How Changes to a Minibinder Alter Its Predicted Grip on an IS200-like Transposase Domain

The starting design is a 64-residue minibinder against a bacterial transposase IS200-like domain-containing protein.

Target sequence: MREPLAYFLTWRTFGTWLHGDDRGSVDRKHKTFGSPLLSPEPAFVQRNRNRMSGPAVVLNQRQRHLVDAAIRERCRHAGWVLLALNVRTNHVHAVVAASEPAEQVMVSLKAWATRRLRDDGVAAGKIWARHGSTRYIWDEAGLENTCLYVTDLQDDPPA
Starting design: MKNLTREELAELAEKYIAEPNAGIKDSLLNEDVPLTPRMREIILIGLRIGARRVERKRERERER

Modelled complex:
Amino acid sequence: MREPLAYFLTWRTFGTWLHGDDRGSVDRKHKTFGSPLLSPEPAFVQRNRNRMSGPAVVLNQRQRHLVDAAIRERCRHAGWVLLALNVRTNHVHAVVAASEPAEQVMVSLKAWATRRLRDDGVAAGKIWARHGSTRYIWDEAGLENTCLYVTDLQDDPPA
Amino acid sequence: MKNLTREELAELAEKYIAEPNAGIKDSLLNEDVPLTPRMREIILIGLRIGARRVERKRERERER
């Protein structure tokens, strides 16, 4: 197969990191996943964190619903098949089949989500972190496993 | 076969009500977008995944 079946897309809100799973604090300081880490943050990024935006963007329940609806609407409008979606307080996971490039799909979903949040009164300023993750899903087993992963994260955050 | 109509695909998605089938139904509702052979392939895979999820839920309910 020369084309992937679908894309696994992940992006986060501005000012947050993808270390918000139940393990907590493992993150930035060392080998999160066996990668040789030689990429310290540039000084510009650190200064921006300290001055420009203040608090991280965290989505409340209403905002998560609006983002969910915006992403579903965009996929319906574009003819993309949405296979899984999980909108959390600080990040989004989506599994989407489309013929457009994965990064283009992700940018479009971010843009539609931003518009819906601004229509609801979210102030100007950055909502999403600049980048995200795009991964290709090549077969049915990978698709099923990824969809289950995405859905389990959204199943019930009980007290 | 792989030449199922939008209506036939929607009936299958309704039969297996689980993710990913909710997103598949959204795709089938927009008749302005053509249902390409690639979309059909992806939809059929998603329907199989959804059917497995429904069966797993039924098994869990019986084991309680």

The binder's third helix lays Ile42, Ile43, Ile45 and Ile49 against the target, reaching greasy residues such as Leu5, Val81, Leu83 and Leu143. Arginines on the same helix pair with acidic target residues: Arg38 with Glu3, Arg48 with Glu140, and Arg52 with Glu140 and Glu144. Near the second helix, Glu19 pairs with target Arg72, Pro20 and Ile24 rest on Leu83, and the side chains of Ser27 and Asn30 hydrogen-bond to the backbone of Trp80 and Arg76.

Structures and outcomes here are all computed: a structure prediction model scores the interface, and each effect on binding is read from that, not measured. Whether any design really binds is unknown. Each variant is compared with the baseline, the best design so far.

1. What do aspartate 26 to glutamate, isoleucine 43 to lysine and arginine 52 to asparagine do together? In the baseline, Asp26 on helix 2 sits loosely by target Arg72 and Arg76, Ile43 on helix 3 lies against Val81, and Arg52 pairs with Glu140 and Glu144.
Prediction: the trio is predicted to be damaging, so the baseline stays. The pose shifts, Glu26 and Asn52 have no lasting target contact, and Lys43 still touches Val81. One likely factor is that neutral asparagine cannot replace arginine's charge beside two glutamates.

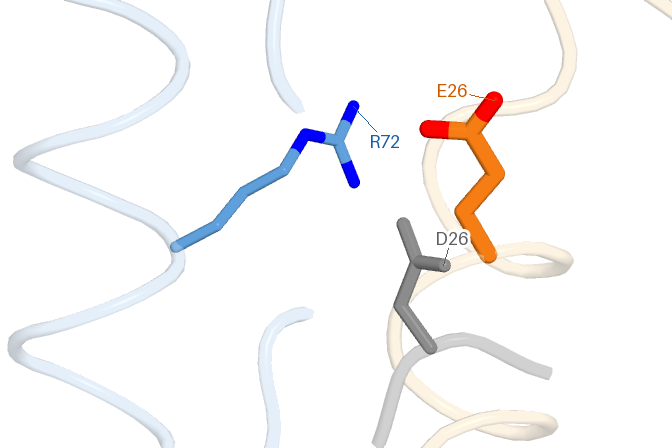
Close-up of aspartate 26 to glutamate, with the old binder laid onto the new pose; the old side chain is gray, the new one orange and target Arg72 blue. These views use one predicted model apiece and draw its polar contacts as dashes; the text counts only contacts that most of the models share.

2. What if alanine 22 becomes serine, serine 27 isoleucine and isoleucine 45 methionine? Ala22, in the loop before helix 2, has no lasting contact; Ser27 hydrogen-bonds to the backbone of target Trp80; Ile45 touches Leu5 and Glu140.
Prediction: the combination is predicted to stabilize the complex, and all three mutations enter the baseline. Ser22's backbone now hydrogen-bonds to Arg72, Ile27 sits loosely near Cys75, Arg76 and Trp80, and Met45 adds Leu143. Methionine's longer greasy chain may help, but the three effects are not separated.

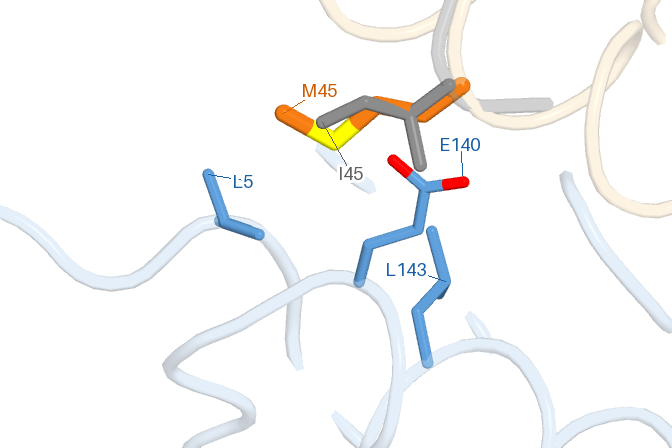
Close-up of isoleucine 45 to methionine, with target Leu5, Glu140 and Leu143.

3. How does the helix 3 pair methionine 39 to asparagine and isoleucine 42 to leucine fare? Met39 lies against target Val81, while Ile42 fills a greasy patch of Leu5, Val81, Leu83 and Ala97.
Prediction: predicted affinity falls, and the baseline is kept. Asn39 still reaches Val81, but Leu42 loses Leu83 and neighboring Ile43 loses Val81. Polar asparagine is probably a poorer match for valine, though the pair cannot be untangled.

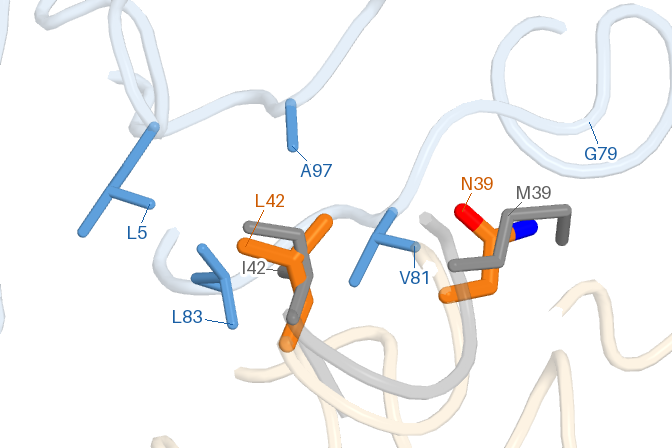
Close-up of isoleucine 42 to leucine and methionine 39 to asparagine, with target Leu5, Gly79, Val81, Leu83 and Ala97.

4. Can glycine 23 to alanine be combined with methionine 45 to serine? Gly23, in the loop, shares a backbone-to-backbone hydrogen bond with target Leu82; Met45 covers Leu5, Glu140 and Leu143.
Prediction: this variant is expected to reduce affinity and is set aside. Ala23 rests on Leu82 without that hydrogen bond, and Ser45 hydrogen-bonds to Glu140 but gives up Leu5 and Leu143. Ser22 and Asp26 also let go of Arg72. Serine is likely too short and polar for the greasy contacts Met45 made.

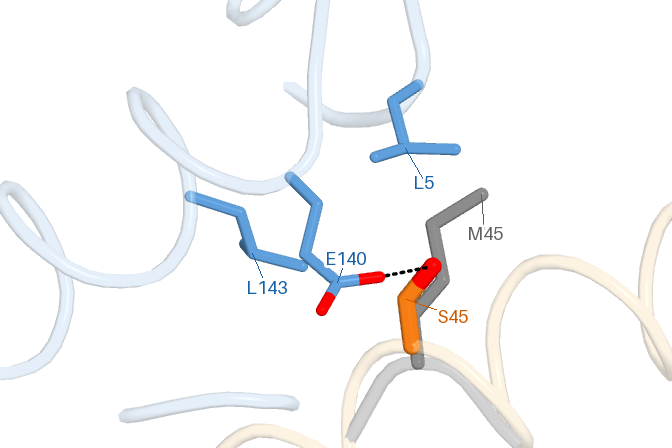
Close-up of methionine 45 to serine, with target Leu5, Glu140 and Leu143.

5. What follows from glutamate 19 to serine, asparagine 21 to phenylalanine and isoleucine 49 to phenylalanine? Glu19 is only loosely near target Thr151, Asn21 hovers by Arg72, Ala84 and Leu85, and Ile49 on helix 3 lies against Leu143 and Glu144.
Prediction: the three mutations are predicted to diminish binding, and none is kept. Yet contacts increase: Phe21 gains backbone hydrogen bonds to Arg72 and Leu85 and covers Leu85 and Thr151, while Phe49 adds Glu140. The contacts do not explain the result.

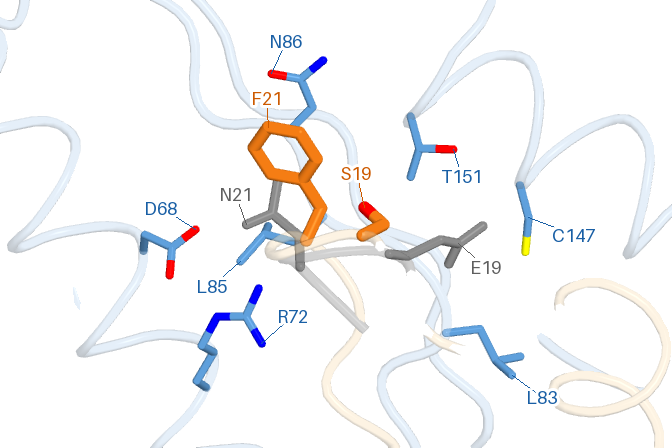
Close-up of asparagine 21 to phenylalanine and glutamate 19 to serine, with target Asp68, Arg72, Leu83, Leu85, Asn86, Cys147 and Thr151.

6. What does proline 20 to serine do on its own? Pro20 is in the loop ahead of helix 2, where its backbone hydrogen-bonds to target Arg72.
Prediction: the mutation is predicted to be advantageous, and Ser20 joins the baseline. Ser20 itself has no lasting contact, but its neighbor Asn21 now hydrogen-bonds to Asp68 and Arg72, and Ser22 reaches Leu83 as Ile24 leaves it. Losing proline's rigidity may let the loop settle better.

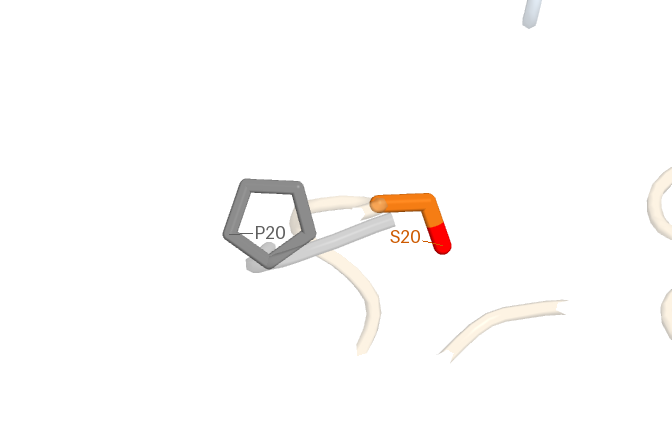
Close-up of proline 20 to serine, with no target residue near enough to be drawn.

7. How do glycine 46 to glutamine and arginine 56 to isoleucine behave on helix 3? Gly46 passes close to target Leu83 with little contact, and Arg56 pairs with Glu144.
Prediction: the pair is predicted to destabilize the complex severely, leaving the baseline unchanged. Gln46's side chain hydrogen-bonds to Leu83's backbone, but Ile56 touches nothing lasting and Asn21 loses Asp68 and Arg72. Removing a positive charge opposite Glu144 probably contributes.

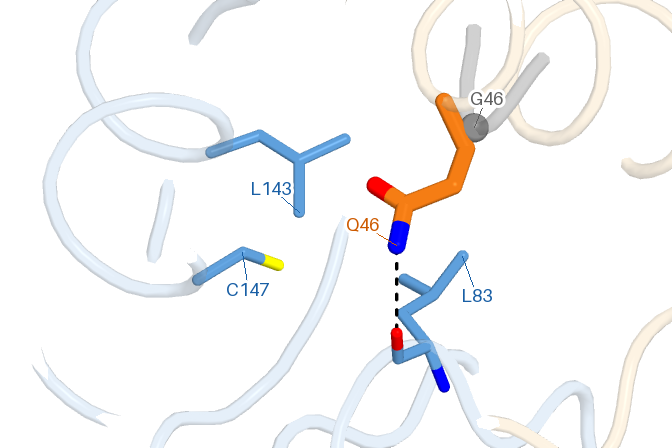
Close-up of glycine 46 to glutamine, with target Leu83, Leu143 and Cys147.

8. Does serine 20 to isoleucine, tried alone, change the loop's fit? Ser20 has no lasting target contact in the baseline.
Prediction: predicted affinity falls, so Ser20 remains. Ile20 comes only loosely near Leu83, Ala84, Leu85 and Thr151, while Asn21's backbone, Ile24 and Ile27 gain contacts with Arg72, Leu83 and Trp80. Nothing in these contacts accounts for the decline.

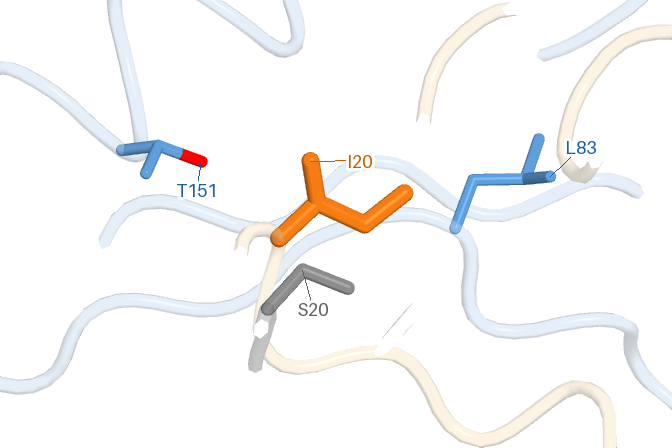
Close-up of serine 20 to isoleucine, with target Leu83 and Thr151.

9. What if isoleucine 43 becomes alanine, arginine 48 asparagine and arginine 56 phenylalanine? On helix 3, Ile43 touches target Val81, Arg48 pairs with Glu140 and Arg56 pairs with Glu144.
Prediction: the variant is predicted to be highly damaging and is dropped. Ala43 and Phe56 have no lasting contact, and Asn48 is only loosely near Glu140. Two positive charges facing glutamates are gone, a likely part of the cost.

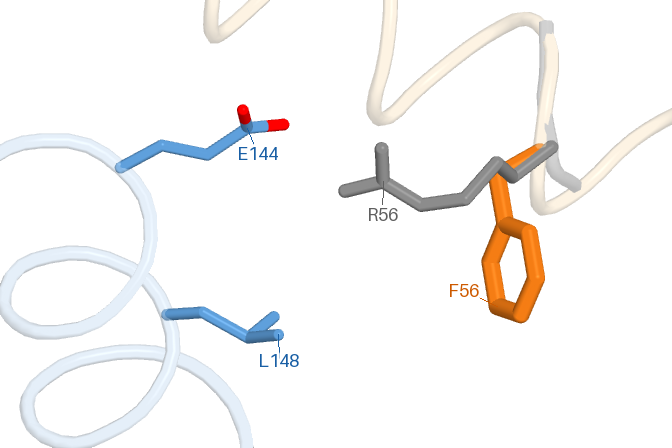
Close-up of arginine 56 to phenylalanine, with target Glu144 and Leu148.

10. Can serine 22 to isoleucine and isoleucine 43 to leucine add greasy contact? Ser22's backbone hydrogen-bonds to target Arg72 and the residue touches Leu83; Ile43 lies on Val81.
Prediction: together they are expected to reduce affinity sharply, and the baseline holds. Ile22 covers Arg72, Leu82, Ala84 and Leu85, and Leu43 keeps Val81, but Asn21 loses its hydrogen bonds to Asp68 and Arg72. The bulkier side chain may disturb the loop.

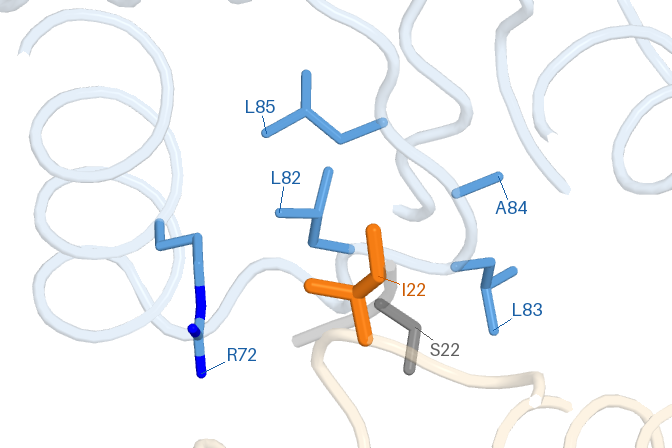
Close-up of serine 22 to isoleucine, with target Arg72, Leu82, Leu83, Ala84 and Leu85.

11. How do asparagine 21 to tyrosine, aspartate 26 to alanine and arginine 48 to tyrosine perform together? Asn21 hydrogen-bonds to target Asp68, Arg72 and Leu85, Asp26 pairs with Arg72, and Arg48 pairs with Glu140.
Prediction: the trio is predicted to be damaging and is not carried forward. Tyr21 keeps a backbone link to Leu85 and gains Thr151, but loses Asp68 and Arg72; Ala26 and Tyr48 make only loose contacts. Losing two charge pairs is a plausible reason.

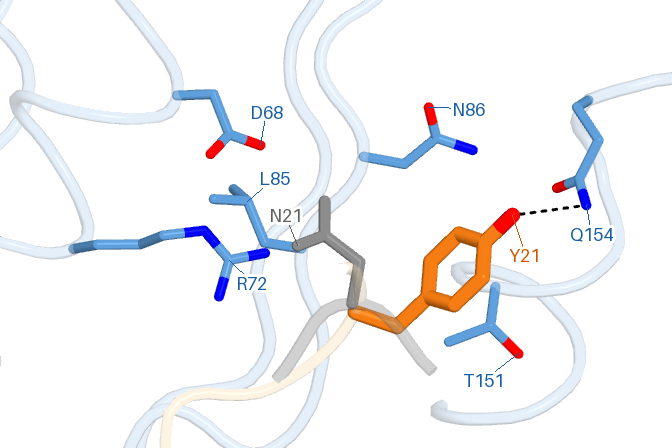
Close-up of asparagine 21 to tyrosine, with target Asp68, Arg72, Leu85, Asn86, Thr151 and Gln154.

12. What do glycine 23 to arginine and arginine 53 to lysine bring? Gly23 shares its backbone hydrogen bond with target Leu82, and Arg53, late in helix 3, pairs with Asp152.
Prediction: predicted affinity falls steeply, so both are rejected. Arg23 pairs with Asp68 but crowds the like-charged Arg72, and Asn21 loses both those residues. Lys53 moves to Leu148 and Thr151. Repulsion between the two arginines may contribute.

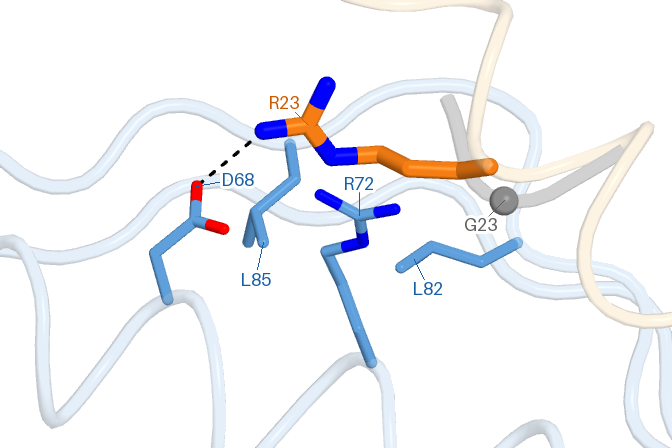
Close-up of glycine 23 to arginine, with target Asp68, Arg72, Leu82 and Leu85.

13. Are serine 22 to alanine and methionine 39 to phenylalanine compatible with the interface? Ser22 holds target Arg72 through its backbone and touches Leu83, while Met39 lies against Val81.
Prediction: the pair is predicted to diminish binding greatly, and the baseline stands. Phe39 keeps Val81, but Ala22 is only loosely near Arg72, Asn21 loses Asp68, and Asp26 loses its pairing with Arg72. The loop's polar contacts weaken, though which mutation is responsible is unclear.

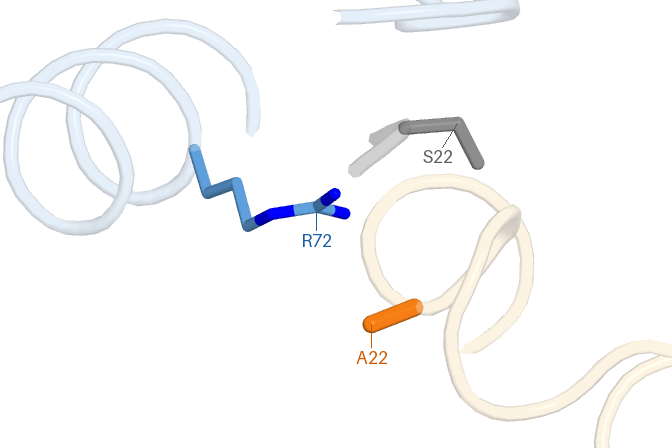
Close-up of serine 22 to alanine, with the old binder laid onto the new pose and target Arg72 drawn.

14. What happens when serine 20 to isoleucine returns alongside asparagine 30 to aspartate? Ser20 still has no lasting contact; Asn30, in the loop after helix 2, rests against target Arg76.
Prediction: the pair is predicted to boost binding, and both mutations join the baseline. Asp30 adds a salt bridge with Arg76, while Ile20 stays loosely placed. Since isoleucine 20 alone is unfavorable on this same baseline, the gain likely comes from aspartate's negative charge facing Arg76.

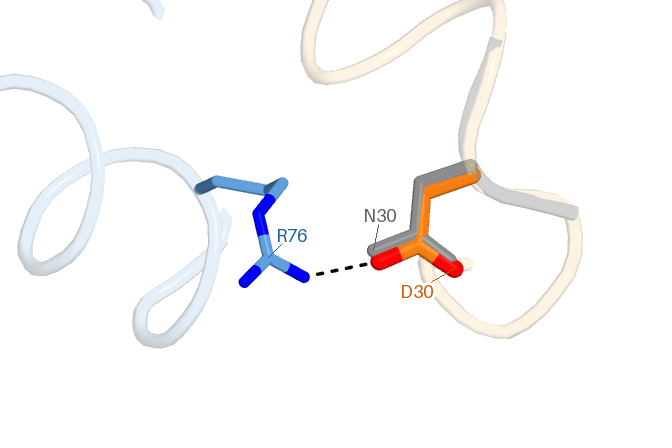
Close-up of asparagine 30 to aspartate, with target Arg76.

15. Can arginine 48 to lysine, arginine 52 to valine and arginine 53 to tyrosine replace the helix 3 arginines? They pair with target Glu140, with Glu140 and Glu144, and with Asp152, respectively.
Prediction: the replacements are predicted to destabilize the complex strongly, and the arginines stay. Lys48 and Val52 make only loose contacts, and Tyr53 touches Leu148 and Thr151. Two of the three changes remove a positive charge from an acidic surface, the probable weakness.

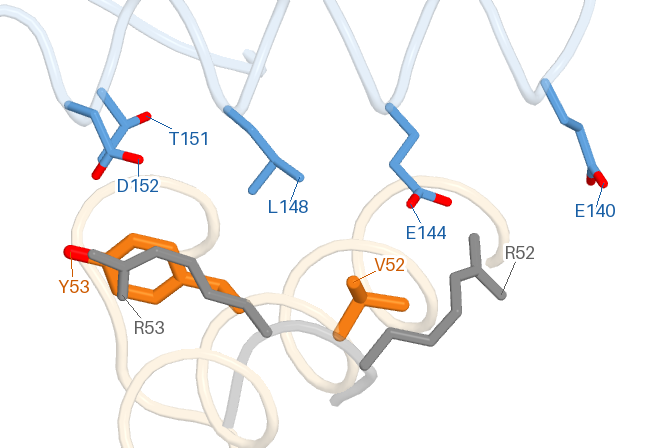
Close-up of arginine 53 to tyrosine and arginine 52 to valine, with target Glu140, Glu144, Leu148, Thr151 and Asp152.

16. What do glycine 23 to arginine, isoleucine 27 to phenylalanine and glycine 46 to alanine do together? Gly23 keeps its backbone bond with target Leu82, Ile27 on helix 2 touches Val81, and Gly46 is only loosely near Leu83.
Prediction: the trio is expected to reduce affinity greatly, and the baseline is unchanged. Arg23 pairs with Asp68 but again sits close to Arg72, Phe27 spreads over Gly79, Trp80 and Val81, and Ala46 changes little. Asn21 and Ser22 lose their hydrogen bonds to Arg72, perhaps because Arg23 crowds it.

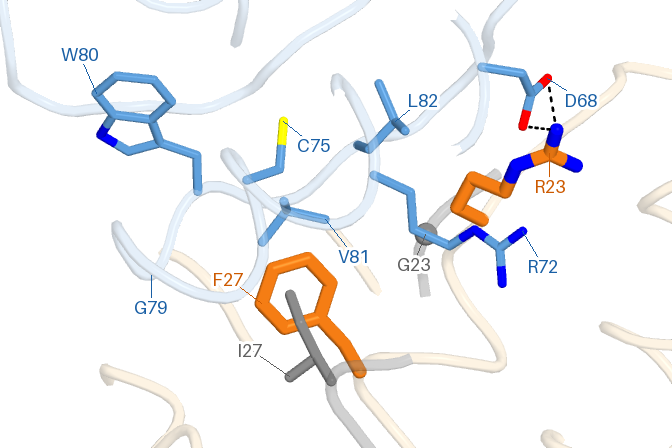
Close-up of glycine 23 to arginine and isoleucine 27 to phenylalanine, with target Asp68, Arg72, Cys75, Gly79, Trp80, Val81 and Leu82.

The overall best is the baseline set by variant 14. It differs from the start by proline 20 to isoleucine, alanine 22 to serine, serine 27 to isoleucine, asparagine 30 to aspartate and isoleucine 45 to methionine, and its predicted affinity is far higher.

Final design: MKNLTREELAELAEKYIAEINSGIKDILLDEDVPLTPRMREIILMGLRIGARRVERKRERERER

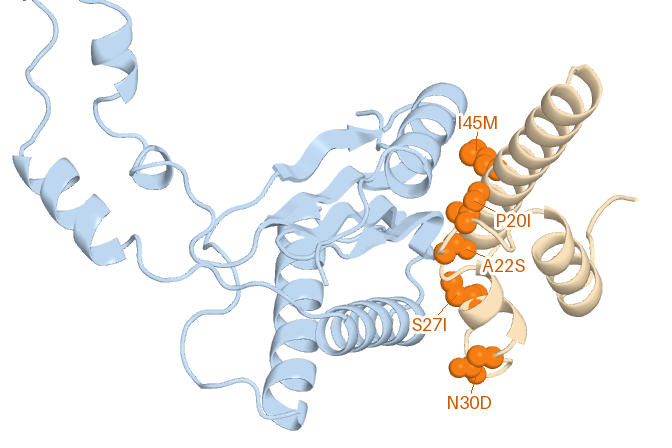
The whole final complex, with the target pale blue, the binder pale orange and the side chains that differ from the start shown as orange spheres.

What does this target want from a binder? The predictions favor three features. Greasy side chains on helix 3, at Met39, Ile42, Ile43, Met45 and Ile49, suit the surface around Leu5, Val81, Leu83 and Leu143. Arginines at 48, 52, 53 and 56 suit the acidic stretch from Glu140 to Asp152; every variant that replaces any of them does worse, though always alongside other mutations. Near the target's Arg72 and Arg76, the predictions favor acidic Asp26 and Asp30, with the compact loop of Asn21, Ser22 and Gly23 holding Asp68, Arg72, Leu82 and Leu85. Of these, Asp30 has the clearest support.

What is best avoided? The predictions disfavor arginine at 23, bulky aromatics at 21, and either isoleucine or alanine at 22, though each was tried only in company. At position 20, proline to serine helps by itself, while isoleucine is favorable only with Asp30. Extra contact alone is a poor guide: several variants gain it and still lose predicted affinity.